# Side-chain swaps in a nanobody against a Rathayibacter glyoxalase

Target glyoxalase, possibly a single domain: MAVDSIFVNLPVTDLGRSTAFYTALGWSVNPLFSNEDAACIVASEHVYAMLLVHPFFSTFTSKTIIDAKDEVQALFALSVGSREEVDQLLKRGLEAGGAEPVPVQDLGFMYSRDLEDPDGHIWEFLHMDPAAAEAGPPAS

Starting nanobody: QLQLVESGGGLVQAGGSMRLSCAASGSISNSNMGWHRQAPGKQRELVAAINFFMPTYDDSVKGRFTISRDNTKNTVYLQMNSLKVEDTAVYYCARLSVHDNDVDYWGQGTQVTVSS

The target site combines strand residues such as Phe7, Asn9, Tyr48 and Met50, helical Phe56 and Phe60, and a loop bearing Asn30, Leu32 and Phe33. The nanobody meets this largely hydrophobic surface mainly through its CDR2 and CDR3 loops. Numbering is sequential along each chain and follows no antibody scheme.

All structures and binding outcomes here are computed rather than measured. Each step makes swaps in the parent, the best nanobody so far, and is compared with it.

## Step 1: asparagine 30 to serine, asparagine 51 to glutamate

Binder Asn30 in CDR1 touches target Asp4, and Asn51 in CDR2 lies against target Phe33. Computed binding goes down sharply. No reliable pose emerges, but burying glutamate's charge beside an aromatic ring is a plausible cost.

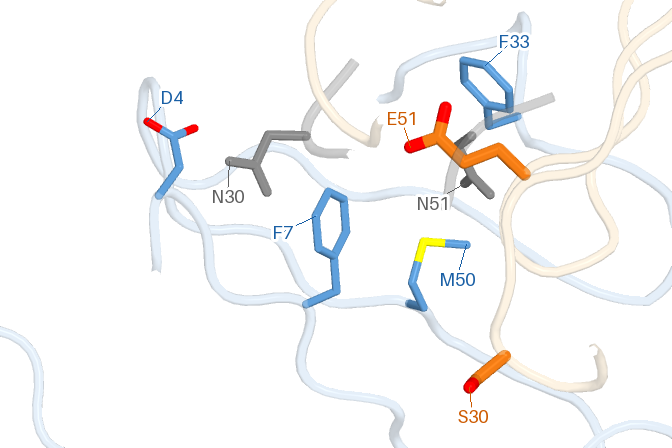
Asparagine 51 to glutamate and asparagine 30 to serine (old gray, new orange), with target Asp4, Phe7, Phe33 and Met50 (blue). Each close-up shows one of several predicted models, with close polar atoms joined by dashes; only those that persist from model to model count as bonds in the text.

## Step 2: asparagine 32 to phenylalanine, phenylalanine 53 to asparagine, threonine 56 to serine

Asn32 in CDR1 touches target Phe33. In CDR2, Phe53 meets target Met50, Phe56 and Phe60, while Thr56 hydrogen-bonds to the target's Leu32 backbone. The variant is predicted to bind worse. Its placement is uncertain, though removing a ring from a hydrophobic patch may contribute.

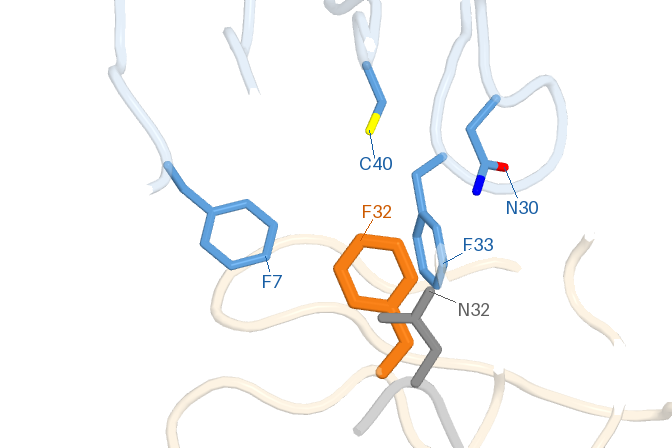
Asparagine 32 to phenylalanine, with target Phe7, Asn30, Phe33 and Cys40.

## Step 3: alanine 49 to methionine, phenylalanine 53 to tryptophan

Ala49 in CDR2 sits against target Leu32 and Phe33, and binder Phe53 faces the helical patch. The swaps are predicted to destabilize the complex greatly. Both add bulk, so crowding is possible, but there is no dependable pose to confirm it.

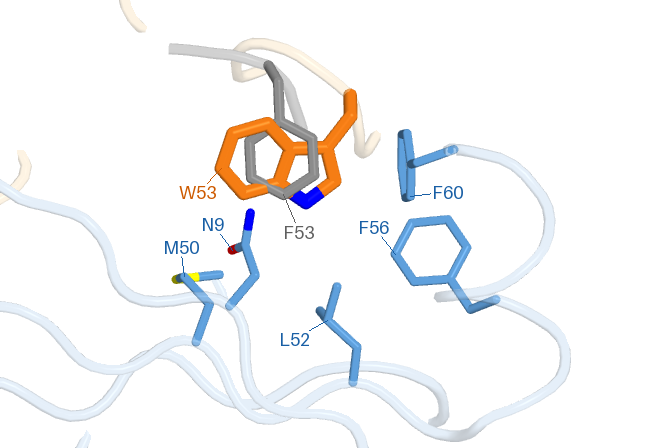
Phenylalanine 53 to tryptophan, with target Met50, Phe56 and Phe60.

## Step 4: asparagine 51 to leucine, threonine 56 to histidine

Asn51 touches target Phe33, while Thr56 contacts target Leu32 and Phe33 and makes its backbone hydrogen bond. Computed binding goes up, and this variant becomes the parent.

Leu51 spans target Phe7 and Phe33, and His56 rests on target Leu32 without the bond. In CDR3, Val98 gains target Phe7 and His99 gains a backbone hydrogen bond with target Tyr48, although contacts with target Asp4 and Met50 lapse. Leucine probably suits the two rings better than an amide does, but neither swap is tested alone.

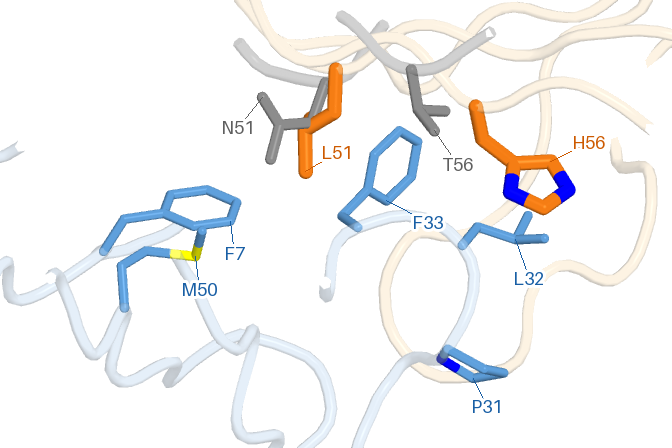
Asparagine 51 to leucine and threonine 56 to histidine, with target Phe7, Leu32 and Phe33.

## Step 5: leucine 51 to valine, histidine 56 to tyrosine, asparagine 101 to methionine

Leu51 bridges target Phe7 and Phe33. His56 and CDR3's Asn101 touch target Leu32, and Asn101 hydrogen-bonds to target Asn30. The swaps are expected to reduce affinity severely. The pose is unresolved, but valine has less reach and methionine cannot replace an amide's hydrogen bonding, so either may matter.

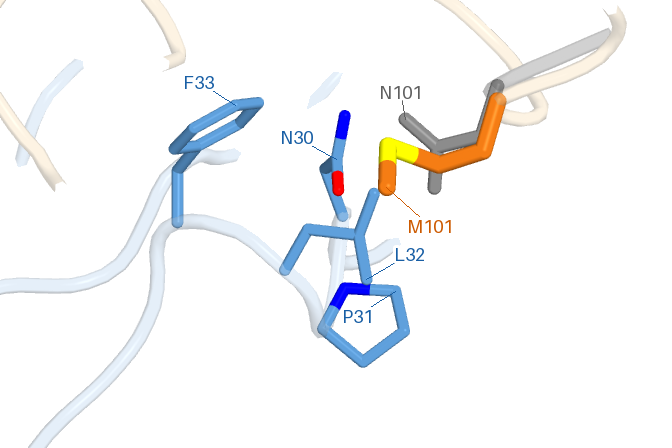
Asparagine 101 to methionine, overlaid on the parent's pose, with target Asn30, Leu32 and Phe33.

## Step 6: isoleucine 50 to valine, leucine 51 to phenylalanine, histidine 99 to tyrosine

Ile50 grazes target Phe33, Leu51 meets target Phe7 and Phe33, and His99 contacts target Glu45 and Tyr48. Computed binding goes down. The CDR2 positions keep their partners, while Tyr99 lies against target Val42, Ser44 and Glu45. Losing the backbone hydrogen bond with target Tyr48 may be part of the cost.

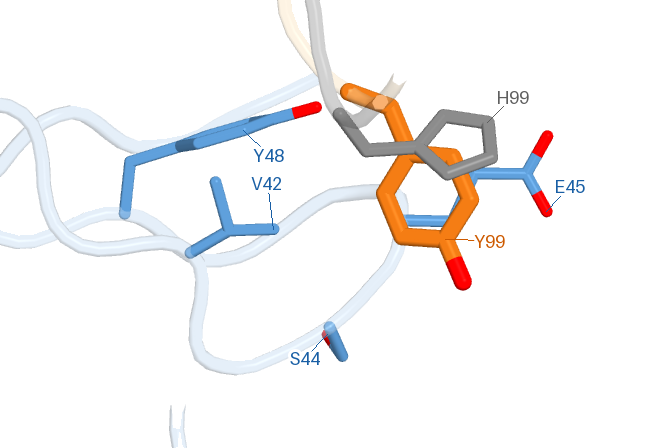
Histidine 99 to tyrosine, with target Val42, Ser44, Glu45 and Tyr48.

## Step 7: methionine 54 to isoleucine, leucine 96 to methionine

Met54 in CDR2 contacts target Phe33 and Ala38, while Leu96 in CDR3 only brushes target Leu32. The pair is predicted to boost binding and is carried forward. Ile54 keeps both partners and adds target Phe56, whereas Met96 makes no lasting contact. The branched side chain may fit this hydrophobic surface better, though an indirect effect of Met96 remains possible.

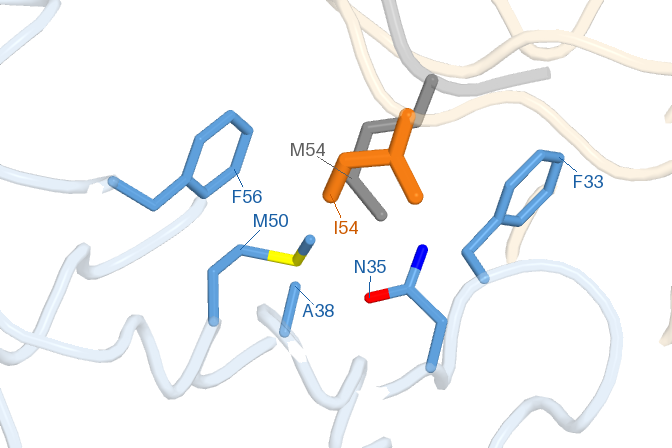
Methionine 54 to isoleucine, with target Phe33, Ala38 and Phe56.

## Step 8: phenylalanine 53 to tyrosine, histidine 56 to serine, valine 98 to isoleucine

Phe53 touches target Phe60, His56 meets target Leu32, and Val98 lies against target Phe7 and Tyr48. This combination is predicted to diminish binding. Tyr53 adds target Phe56, Ser56 bonds to the target's Leu32 backbone, and Ile98 keeps valine's contacts. Losses elsewhere may outweigh the gains: Ile54 leaves target Phe56, and His99 loses its bond with target Tyr48.

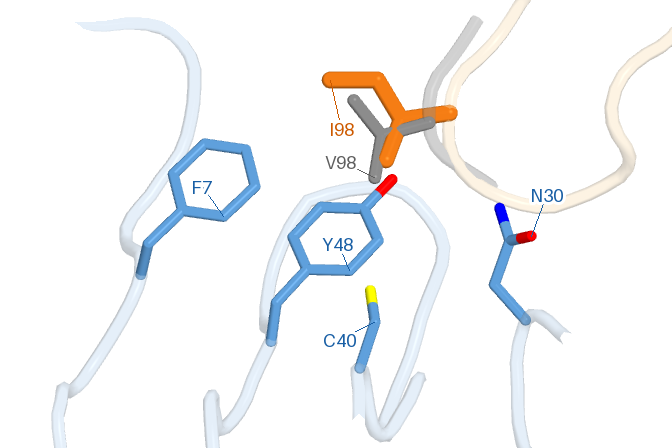
Valine 98 to isoleucine, with target Phe7, Asn30, Cys40 and Tyr48.

## Step 9: phenylalanine 52 to leucine, phenylalanine 53 to tyrosine, histidine 99 to threonine

Phe52 rests on target Phe7 and Phe53 on target Phe60. His99 touches target Glu45 and has a backbone hydrogen bond with target Tyr48. The swaps are predicted to stabilize the complex, and all three enter the parent.

Binder Leu52 retains target Phe7. Tyr53 hydrogen-bonds to target Asn9 and nestles against target Leu52, Phe56 and Phe60, while Thr99 touches target Val42 and bonds to target Tyr48. His56 gains a bond to the target's Leu32 backbone, although Ile54 leaves target Phe56. The two new hydroxyls plausibly satisfy polar groups bordering the hydrophobic surface, but the credit belongs to the set.

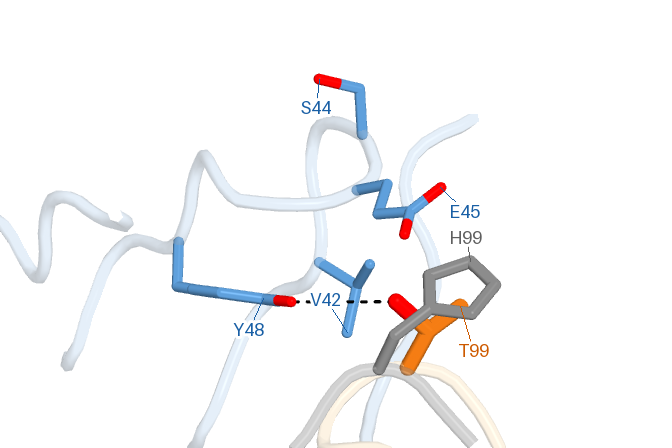
Histidine 99 to threonine, with target Val42, Ser44, Glu45 and Tyr48.

## Step 10: tyrosine 53 to isoleucine, valine 98 to leucine

Tyr53 bonds to target Asn9 beside the helical patch, and Val98 contacts target Phe7 and Tyr48. The variant is predicted to bind far worse. Leu98 keeps valine's partners, but Ile53 loses target Asn9 and Leu52, and the hydrogen bonds from binder His56 and Thr99 disappear. Hydrophobic contact alone seems a poor substitute for these bonds.

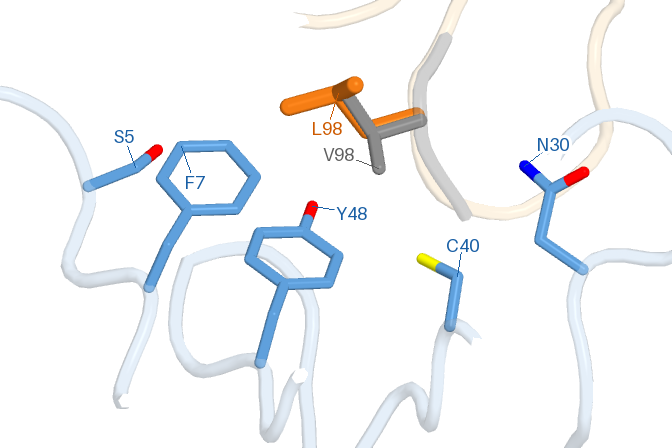
Valine 98 to leucine, with target Phe7, Asn30 and Tyr48.

## Step 11: leucine 52 to isoleucine, valine 98 to phenylalanine

Binder Leu52 and Val98 share target Phe7, and Val98 also meets target Tyr48 and Asn30. Computed binding goes down steeply. Both replacements keep these partners, yet Tyr53 loses target Leu52, Thr99 loses target Val42, and His56 loses its hydrogen bond. The altered shapes may shift the rest of the interface.

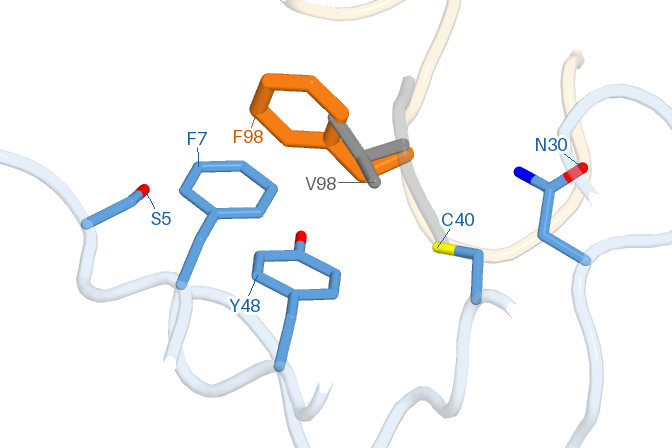
Valine 98 to phenylalanine, with target Phe7, Asn30 and Tyr48.

## Step 12: serine 27 to aspartate, asparagine 32 to phenylalanine, asparagine 101 to serine

Ser27 in CDR1 has no consistent partner, Asn32 touches target Phe33, and Asn101 engages target Asn30 and Leu32. These swaps are expected to reduce affinity greatly. Asp27 stays free, Phe32 adds target Leu32, and Ser101 keeps only the bond to target Asn30. Ala49 loses target Phe33 and Tyr53 loses target Leu52, suggesting that the redistributed bulk disturbs CDR2 packing.

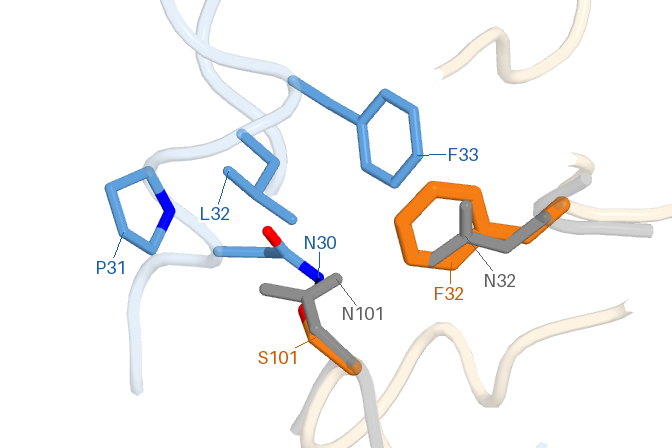
Asparagine 101 to serine and asparagine 32 to phenylalanine, with target Asn30, Leu32 and Phe33.

## Step 13: histidine 56 to serine, valine 98 to isoleucine

His56 bonds to the target's Leu32 backbone, while Val98 touches target Phe7 and Tyr48 and has a backbone bond with target Asn30. Computed binding is essentially unchanged, and the parent stays. Both replacements preserve these interactions, which may explain the tolerance. Binder Asn30 gains target Phe7 as Thr99 loses its bond to target Tyr48.

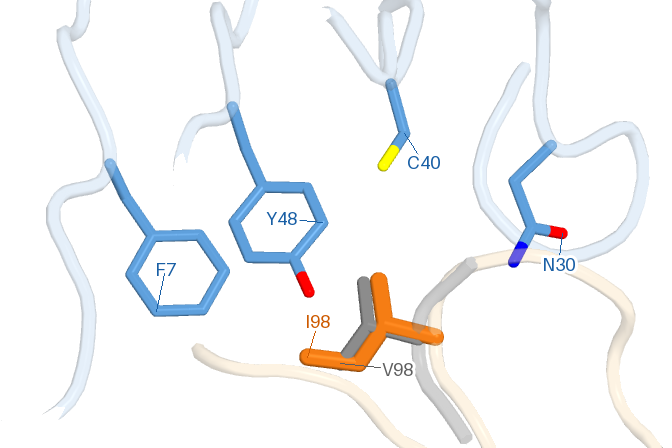
Valine 98 to isoleucine, with target Phe7, Asn30, Cys40 and Tyr48.

## Step 14: leucine 51 to glycine, tyrosine 53 to phenylalanine

Leu51 covers target Phe7 and Phe33, and Tyr53 bonds to target Asn9. The pair is predicted to diminish binding strongly. Gly51 merely skims target Phe33, while Phe53 touches target Asn9, Met50 and Phe60 without a hydrogen bond. Both the packing gap and the missing hydroxyl could contribute.

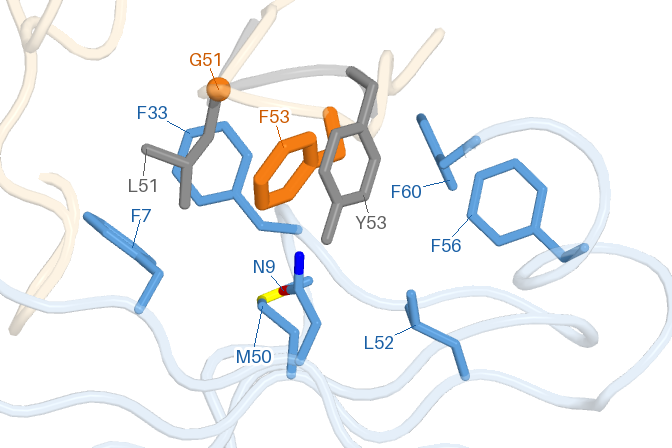
Tyrosine 53 to phenylalanine and leucine 51 to glycine, with target Phe7, Asn9, Phe33 and Phe60.

## Step 15: leucine 51 to tyrosine, valine 98 to isoleucine, threonine 99 to asparagine

Leu51 and Val98 both touch target Phe7, and Thr99 engages target Val42 and Tyr48. The variant is predicted to bind much worse and cannot be placed reliably. Because Ile98 is tolerated in step 13, the bulky Tyr51 or the loss of Thr99 is the likelier cause.

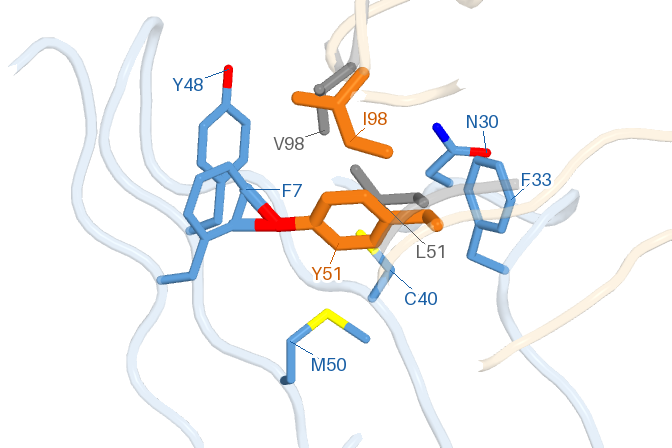
Valine 98 to isoleucine and leucine 51 to tyrosine, with target Phe7, Phe33 and Tyr48.

## Step 16: alanine 49 to leucine, isoleucine 50 to leucine, asparagine 101 to isoleucine

Ala49 contacts target Phe33, which Ile50 just brushes, and Asn101 bonds to target Asn30. The swaps are predicted to destabilize the complex severely. With no trustworthy pose, crowding at position 49 and loss of the amide at 101 remain conjectures.

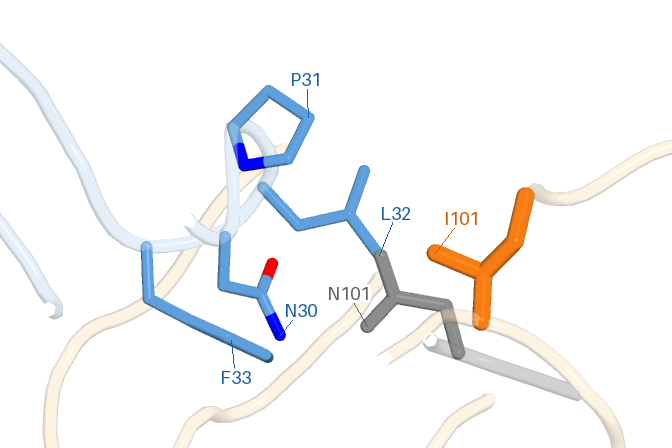
Asparagine 101 to isoleucine, overlaid on the parent's pose, with target Asn30, Leu32 and Phe33.

## Step 17: leucine 51 to aspartate, tyrosine 53 to alanine

Leu51 lies against target Phe7 and Phe33, and Tyr53 engages target Asn9, Leu52, Phe56 and Phe60. Computed binding goes far down, and no clear pose remains. A charge beside aromatic rings and the removal of tyrosine's ring probably undermine both patches.

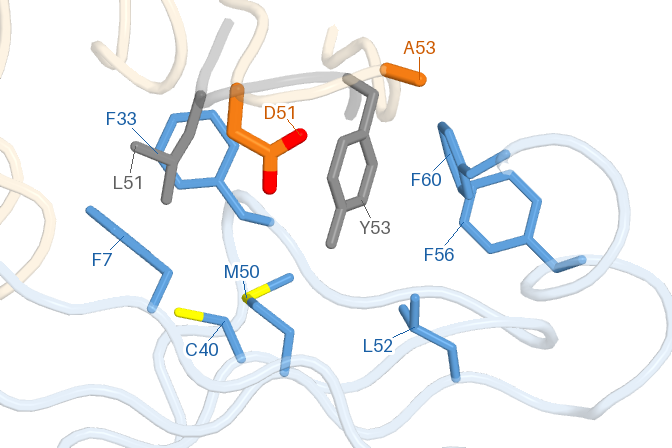
Tyrosine 53 to alanine and leucine 51 to aspartate, with target Phe7, Phe33, Phe56 and Phe60.

## The resulting design and what the predictions favor

The best design comes from step 9 and includes the swaps of steps 4 and 7. It is predicted to bind far better than the starting nanobody, with a confidently modelled interface.

Final nanobody: QLQLVESGGGLVQAGGSMRLSCAASGSISNSNMGWHRQAPGKQRELVAAILLYIPHYDDSVKGRFTISRDNTKNTVYLQMNSLKVEDTAVYYCARMSVTDNDVDYWGQGTQVTVSS

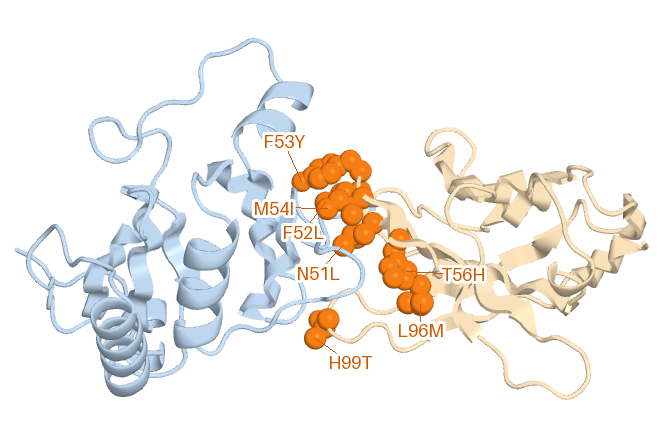
The final complex, with the target pale blue, the binder pale orange and side chains that differ from the start as orange spheres.

The predictions favor a hydrophobic CDR2 surface edged with hydrogen bonds, although grouped swaps make each positional preference an inference. Medium aliphatic side chains, binder Leu51, Leu52 and Ile54, cover target Phe7 and Phe33. Position 53 favors a ring against the helical patch, with tyrosine also reaching target Asn9 when accompanied by binder Leu52 and Thr99.

Around this core, the predictions favor histidine or serine at 56 for the target's Leu32 backbone, valine or isoleucine at 98 against target Phe7 and Tyr48, threonine at 99 for target Tyr48, and asparagine at 101 for target Asn30. They disfavor designs that put a charge, a ring or a smaller side chain at 51, remove the ring at 53, add bulk at 32 or 49, place leucine or phenylalanine at 98, or make 101 nonpolar.